User: The target is a GNAT family acetyltransferase from Pseudomonadota: MNSAVAKQIADLLNSENQLVVAYTEKKVMENGETYLYELGESNEVLSCIECKRVQWYQYEVCHLTVNPKHRGNGHGKSILNKAMEHAKENGGRIVQCTIRENNAESSGLFETAGFHKSSVFFYPNSGNNVCVWQRVVSAAT

The starting design is an 82-residue minibinder: GEEEERRAVRRLRRESRRKIREIMEEARERFGDDEEWLLELLEAAFEATLRAISRSDSLDSVLEQAAQFVTIARYFLEGLEQ

The two are predicted to dock like this:
């Protein structure tokens, strides 16, 4: 990941998400291997996602972000599919995320991508109900 | 055959229960008196997950149950770091 891409990712995360702590170009670069992204013709970031291995077969995605100038062109589904293929190629069997219960846009996107809601839990520190969404990307053998 | 799969499911249930117990033990060590409410909620999720694993008859179902608990536990433990 080059510095110009890292800056764009940090800017997108900060502008398009409700983050407690702002991301910096440096923080993105330090974890550059966990970011998947797609570039347009002018090398602008169209979409990005964090995709990381949690434990022995489990990958987690978070901060799926579509560049607002390019919304409505399927980039959200495209980057999510890229993350699922990445997890599968690296020995992952389950991809998962957490989505606040009241986030209908994200829930709809993940549901359309074949995820199912596996559980709901209450997090007292935020006062939110949080849903765990999961998809099997490689059948158990 | 089916018998080999059943043995694999039983083995995975045992491994998965052991793994989530280890994570729950870590959580018990890290939560202090001021976080007892968070620990109580996580304990309830842990117990529910153990029951769900015991009822799971497929490898995928066992893996899914263990993975969702790991997700919840990490969510709570990462919250302590903020």
């Amino acid at each position: 990941m080059n510095s110009a891409v890292a800056k764009q990712i940090a800017d997108l995360l900060n502008s398009e998400n409700q983050l407690v702590v702002a991301y910096t170009e440096k923080k993105v670069m330090e974890n550059g291997e966990t970011y998947l992204y797609e570039l347009g013709e002018s090398n602008e970031v169209l979409s990005c996602i964090e995709c990381k291995r949690v434990q022995w077969y489990q990958y987690e995605v978070c901060h799926l972000t579509v560049n607002p100038k390019h919304r409505g062109n399927g980039h959200g589904k495209s980057i999510l599919n890229k993350a699922m293929e990445h997890a599968k190629e690296n020995g992952g069997r389950i991809v998962q995320c957490t989505i606040r219960e009241n986030n209908a846009e994200s829930s709809g996107l993940f549901e359309t991508a074949g995820f199912h809601k596996s559980s709901v839990f209450f997090y007292p520190n935020s006062g939110n109900n949080v849903c765990v969404w999961q998809r099997v990307v490689s059948a158990a053998t | 055959g089916e018998e080999e799969e059943r043995r694999a499911v039983r083995r995975l249930r045992r491994e998965s229960r052991r793994k989530i117990r280890e994570i729950m033990e870590e959580a018990r060590e890290r939560f202090g008196d001021d976080e007892e409410w968070l620990l109580e909620l996580l304990e309830a999720a842990f117990e529910a997950t153990l029951r769900a694993i015991s009822r799971s008859d497929s490898l995928d179902s066992v893996l899914e149950q263990a993975a969702q608990f790991v997700t919840i536990a990490r969510y709570f433990l990462e919250g302590l770091e903020q």

Where do they meet?

Advisor: The binder's third helix lies across the target's strands, meeting Gln58, Ile94, Gln96 and Phe121. Its second helix touches target Tyr123, Pro124 and Asn125, and its first touches target Trp56. All structures and binding outcomes here are computed predictions, not measurements.

User: Each trial swaps binder residues in the best design so far. Would Phe76 to Trp make a stronger or weaker candidate?

Advisor: Weaker, by prediction. Both rings pack on target Phe121 and Tyr123, but binder Leu38 loses target residues 123 to 125, despite new contacts at binder Glu15. The larger ring may push the second helix away.

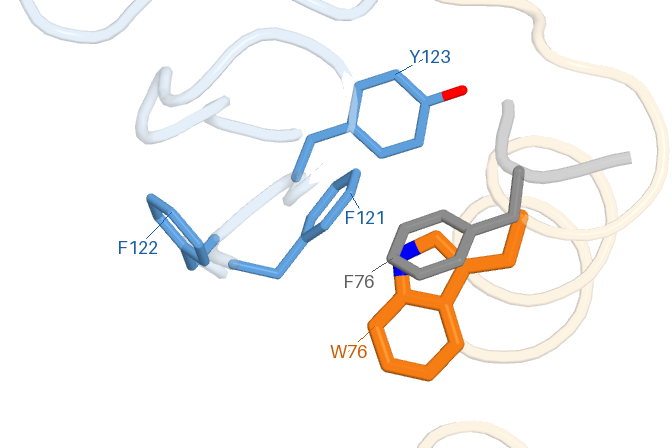
Phe76 to Trp by target Phe121 and Tyr123, with the old side chain gray, the new orange and target residues blue. Only one of the repeated predictions is pictured each time, with dashes for its possible hydrogen bonds; the description keeps to bonds found in a majority of the models.

User: Does Leu63 to Ile with Tyr75 to Glu outperform the starting design?

Advisor: No, it is predicted to do far worse. Glu75 hydrogen-bonds to target Thr98, but gives up the ring's packing on target Tyr123 and Val130 and sits near the like charge of target Glu60. Ile63 loses a backbone hydrogen bond to target Tyr57. Either swap could contribute.

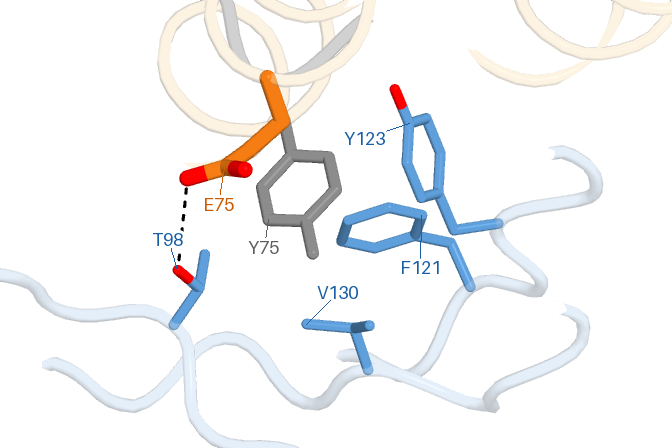
Tyr75 to Glu among target Thr98, Phe121, Tyr123 and Val130.

User: How do Glu64 to Asn and Gln68 to Leu affect binding?

Advisor: Predicted binding decreases. Position 64 trades packing on target Ile94 and Val136 for a backbone hydrogen bond to target Gln134. Position 68 trades its hydrogen bond to target Ser119 for packing there and on Val132. Their effects cannot be separated.

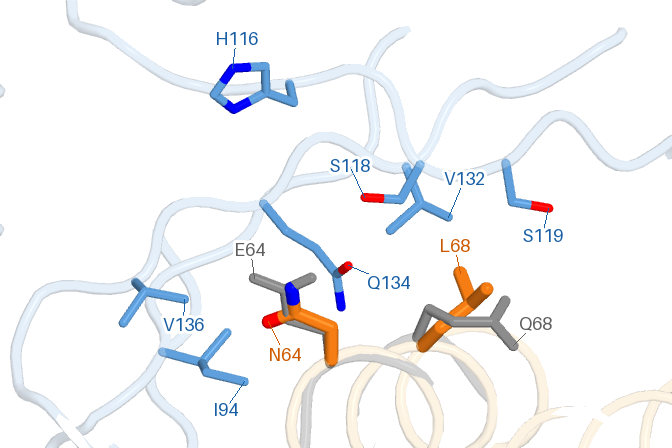
Gln68 to Leu and Glu64 to Asn near target Ile94, Ser119 and Gln134.

User: Is Leu63 to Thr with Thr71 to Ser stronger or weaker?

Advisor: Neither; the model finds it about equivalent. Thr63 still packs on target Tyr57, loses the backbone hydrogen bond there, and exchanges target Arg93 for Ile94. Ser71 keeps the hydroxyl that bonds to target Gln58 and Gln96, which may explain its fit in this polar patch.

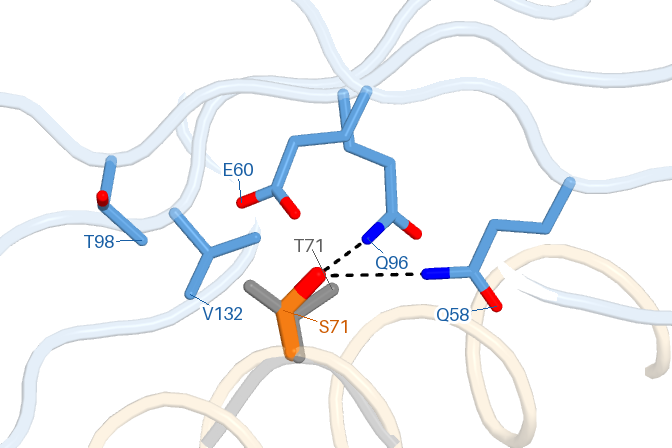
Thr71 to Ser by target Gln58 and Gln96.

User: Does Met24 to Val beat the best design so far?

Advisor: No, its predicted binding is far weaker. Neither residue in this first-helix position steadily touches the target, yet binder Leu38 loses target residues 123 to 125. Perhaps the shorter, branched valine disturbs how the helices sit together.

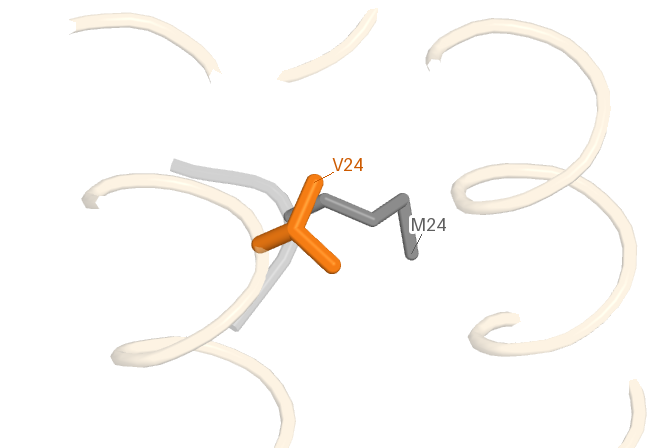
Met24 to Val, with no target residue close enough to draw.

User: What is the impact of Ala67 to Leu?

Advisor: Computed binding drops sharply. Leucine still packs on target Gln58 and Ile94, but the backbone hydrogen bonds from binder 67 to Gln58 and binder Leu63 to target Tyr57 disappear. The third helix probably lies too close to the strands here for extra bulk.

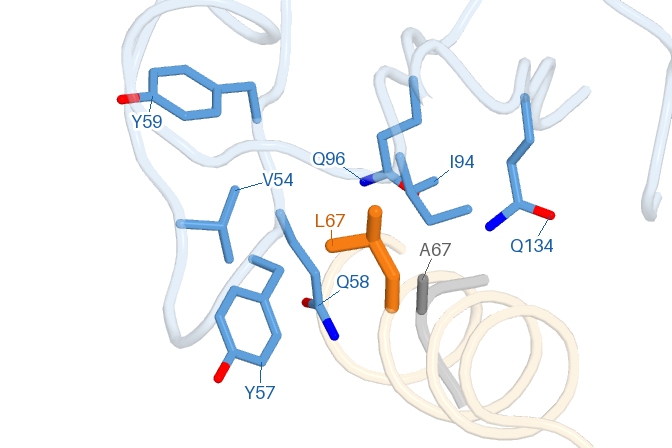
Ala67 to Leu by target Tyr57, Gln58 and Ile94.

User: Would Leu41 to Val with Ile72 to Tyr be stronger or weaker?

Advisor: Much weaker, the prediction says. Tyr72 still packs on target Phe121, but the shorter Val41 no longer reaches target Pro124. The binder shifts, and its Leu38 leaves that loop too. Lost reach, added bulk or both could be responsible.

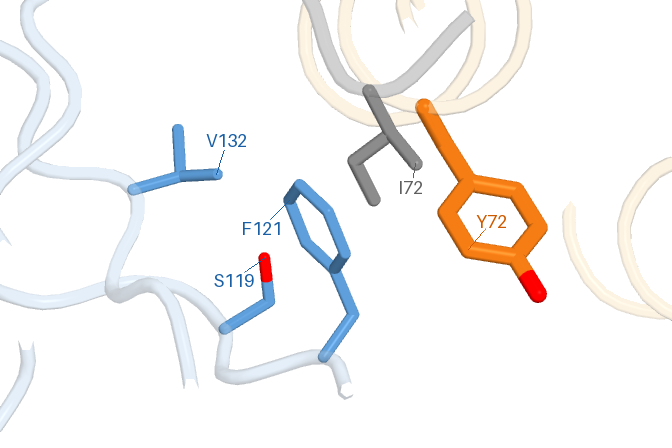
Ile72 to Tyr by target Ser119, Phe121 and Val132.

User: Does Leu63 to Phe with Phe76 to His come out ahead?

Advisor: No, it falls far behind in the model. Phe63 adds packing on target Ile94 but loses the backbone bond to target Tyr57. His76 keeps target Phe121 and Tyr123, though its more polar ring may suit them less. Binder Leu38 again loses its contacts, and neither swap is isolated.

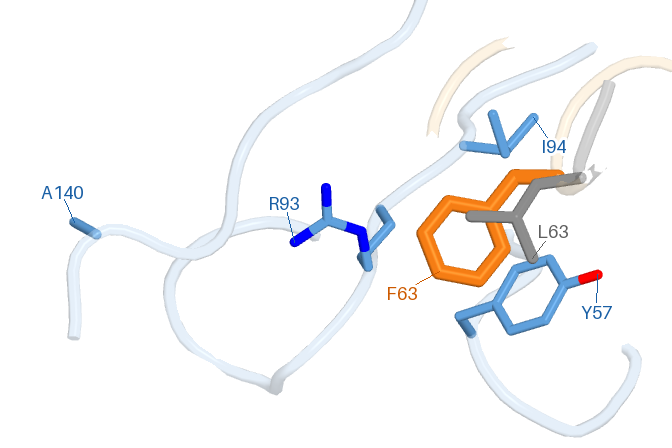
Leu63 to Phe by target Tyr57, Arg93 and Ile94.

User: What does Tyr75 to Arg do?

Advisor: Predicted binding decreases. Arginine forms a salt bridge with target Glu60 and a hydrogen bond to Thr98, but of the tyrosine's packing on target Thr98, Phe121, Tyr123 and Val130, only Phe121 remains. With either charge faring worse, this hollow seems to favor a broad aromatic ring.

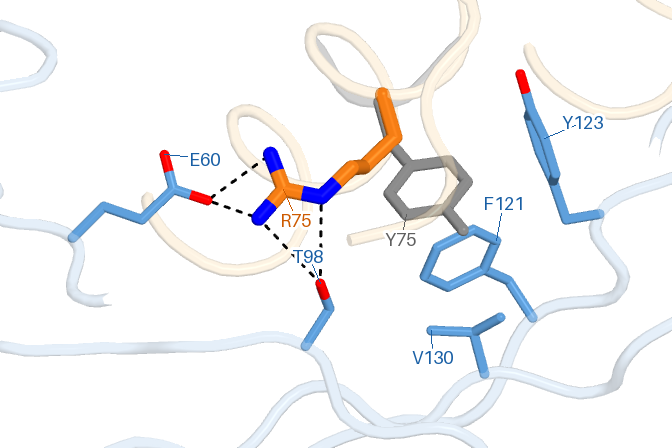
Tyr75 to Arg among target Glu60, Thr98, Phe121 and Tyr123.

User: Is Ile72 to Leu with Phe76 to Arg a stronger or weaker candidate?

Advisor: Far weaker by prediction, with no reliable placement on the target. Both original residues pack on target Phe121, and Phe76 also on Tyr123. A charge may suit that aromatic patch poorly, but there are no dependable new contacts to separate the swaps.

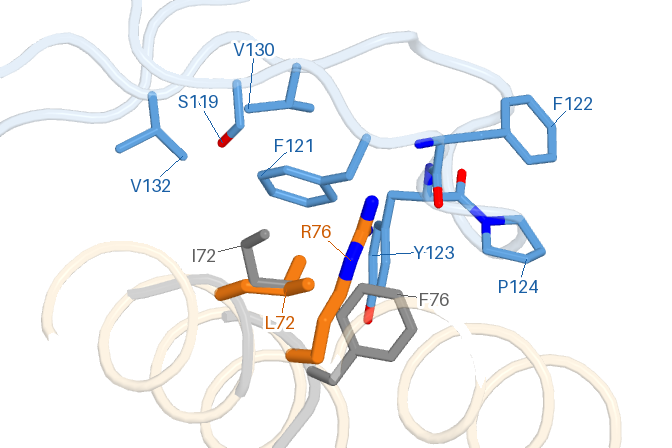
Phe76 to Arg and Ile72 to Leu near target Phe121 and Tyr123, with the variant laid onto the earlier pose.

User: Does Trp37 to Arg with Asp60 to Leu outperform the best design so far?

Advisor: Yes, it is predicted to bind better, and both swaps carry forward. Arg37 packs on target Pro124, where tryptophan has no steady contact. Binder Leu60 replaces a hydrogen bond to the backbone of target Ala140 with hydrophobic packing on target Val136. Either added contact could explain the gain.

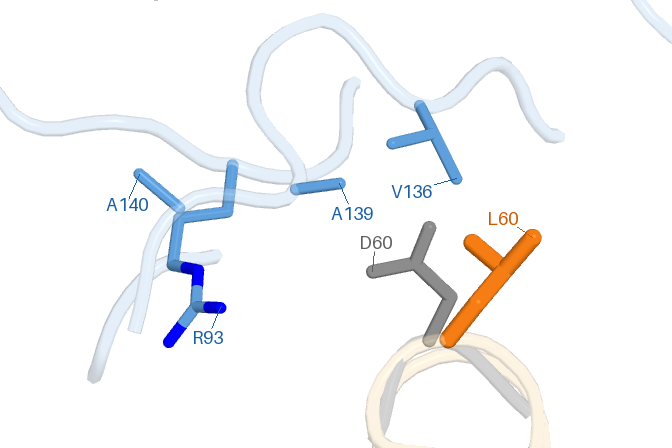
Asp60 to Leu by target Val136 and Ala140.

User: What is the effect of Asp34 to Gly with Thr71 to Ser?

Advisor: Predicted binding is essentially unaffected, so neither is kept. Loop position 34 has no steady target contact either way. Ser71 loses packing on target Val132 but retains hydrogen bonds to target Gln58 and Gln96.

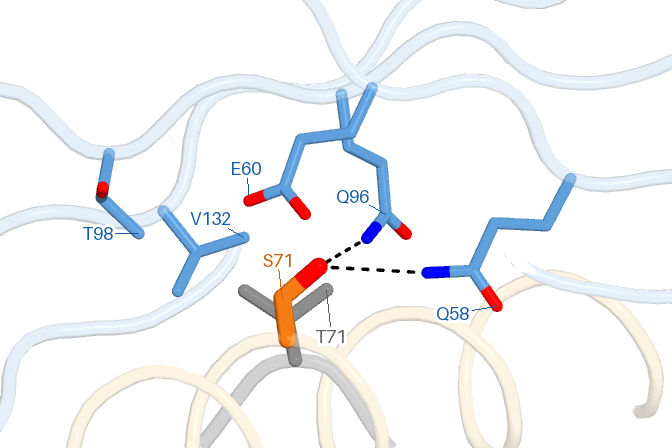
Thr71 to Ser near target Gln58, Gln96 and Val132.

User: Would Leu80 to Lys be stronger or weaker?

Advisor: Much weaker, as modelled. Leu80 has no steady target contact, while lysine lands near the like charge of target Lys52. The binder shifts, its Arg37 and Leu38 losing target Pro124 and Tyr123 respectively. Repulsion or disturbed packing within the binder could be the cause.

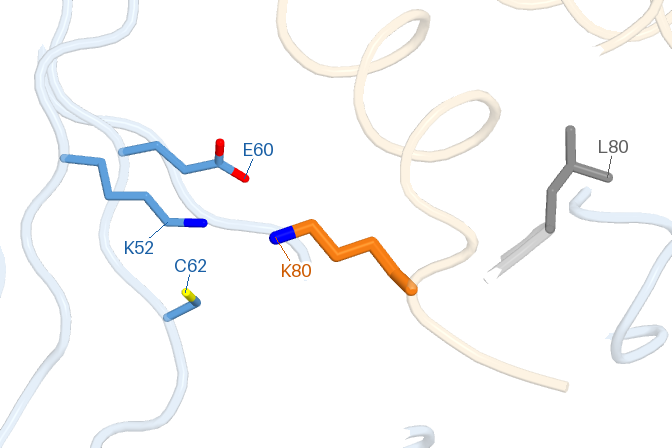
Leu80 to Lys near target Lys52, with the old binder laid onto the new pose.

User: Does Arg37 to Trp with Gly79 to Ala do better?

Advisor: No, the prediction is far worse. Trp37 packs on target Pro124 just as arginine does, and Ala79 packs on target Tyr123, which glycine only grazes. These contacts do not explain the drop. The methyl might crowd Tyr123, or arginine itself might matter.

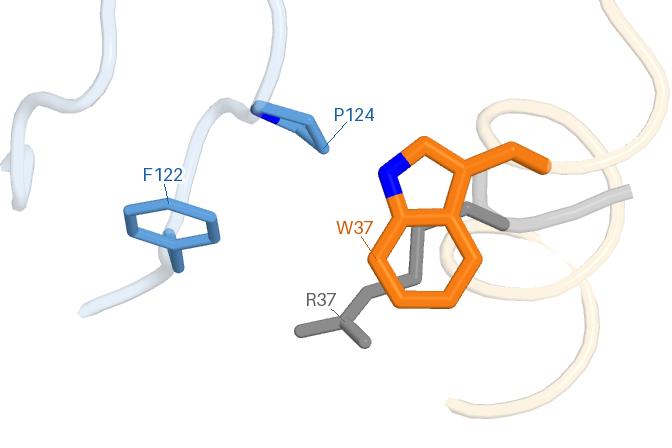
Arg37 to Trp by target Phe122 and Pro124.

User: How do Leu59 to Arg and Gln68 to Arg change binding?

Advisor: Expected binding falls steeply. Arg68 hydrogen-bonds to target Ser118 and Ser119, but Arg59 loses the leucine's packing on target Thr141. The binder shifts, and its residues 37 and 38 come off target Pro124. The added bonds apparently cannot compensate, whichever swap drives the move.

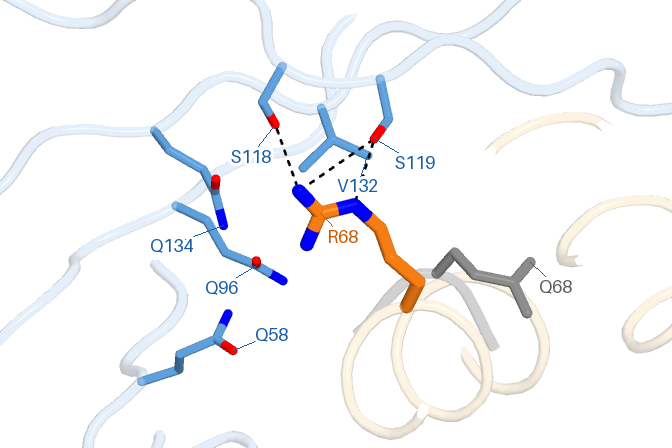
Gln68 to Arg by target Ser118 and Ser119, with the old binder laid onto the new pose.

User: Is Leu59 to Glu stronger or weaker?

Advisor: Far weaker in the prediction, which cannot place the binder with confidence. Leu59 packs on target Thr141 from the start of the third helix. Both variants with a charge here fare badly, suggesting that a hydrophobic side chain supports this contact or the binder's own fold.

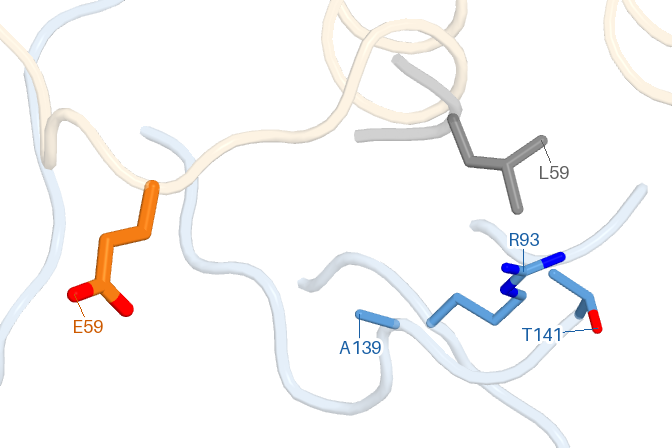
Leu59 to Glu near target Arg93 and Thr141, with the variant laid onto the earlier pose.

User: Does Gln68 to Ile outperform the best design so far?

Advisor: Yes, predicted binding improves, and the swap carries forward. Isoleucine replaces the hydrogen bond to target Ser119 with packing on Ser118 and Ser119, even as binder Ala67 and Thr71 lose hydrogen bonds to target Gln58. Its compact, branched shape may fit this strand well. The earlier leucine and arginine came with other swaps, so they are not clean comparisons.

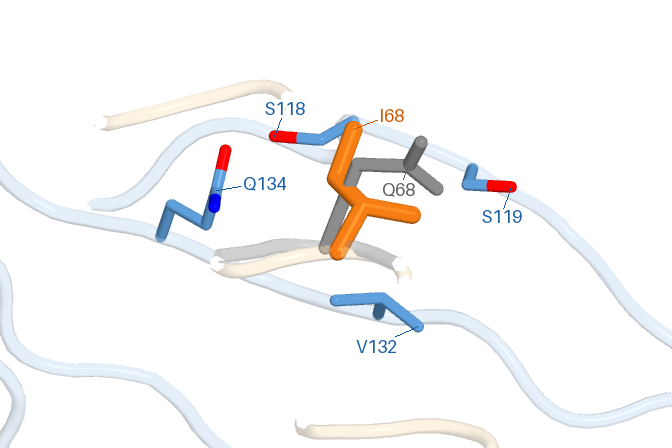
Gln68 to Ile by target Ser118 and Ser119.

User: What is the impact of Thr71 to Ser alone?

Advisor: Computed binding stays about the same, so threonine remains. Serine keeps the hydrogen bond to target Gln96 and adds bonds to target Gln58 and Glu60, but loses packing on Gln96 and Val132. The methyl seems dispensable.

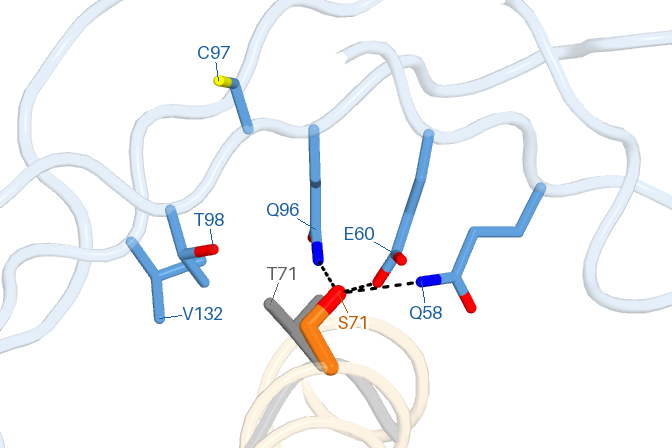
Thr71 to Ser among target Gln58, Glu60, Gln96 and Val132.

User: Which design is best overall?

Advisor: The one with Trp37 to Arg, Asp60 to Leu and Gln68 to Ile, predicted to bind far better than the start and with a confidently modelled interface: GEEEERRAVRRLRRESRRKIREIMEEARERFGDDEERLLELLEAAFEATLRAISRSDSLLSVLEQAAIFVTIARYFLEGLEQ

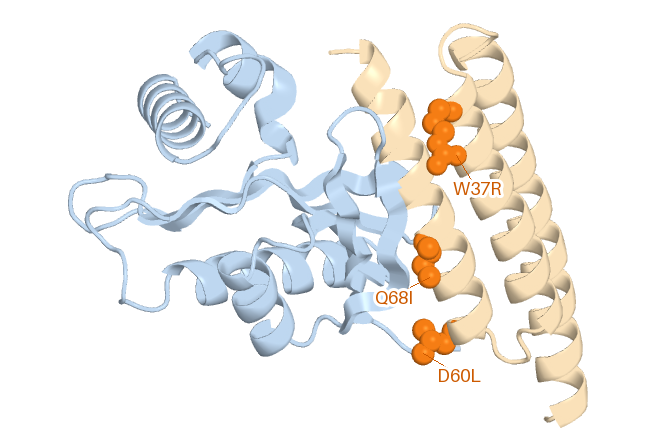
The final complex, with the target pale blue, the binder pale orange and changed side chains as orange spheres.

User: What does this target want from a binder?

Advisor: The predictions favor a helix lying close along the strands, with small Ala67 against target Gln58 and Ile94, Ile68 against target Ser118 and Ser119, and threonine or serine at 71 bonding to target Gln96. Binder Tyr75 and Phe76 supply the aromatic rings for target Phe121 and Tyr123, alongside binder Ile72. At the helix's start, they favor hydrophobic Leu59 on target Thr141.

The second helix does best with Leu38 and Leu41 against the target's Pro124 loop, where many weaker variants lose contact. Binder Arg37 on that loop and Leu60 on target Val136 are favored as a pair.

The predictions argue against extra bulk at binder positions 67 and 76, charges at 59 and 75, lysine at 80 and valine at 24. An added hydrogen bond or salt bridge does not reliably repay lost packing.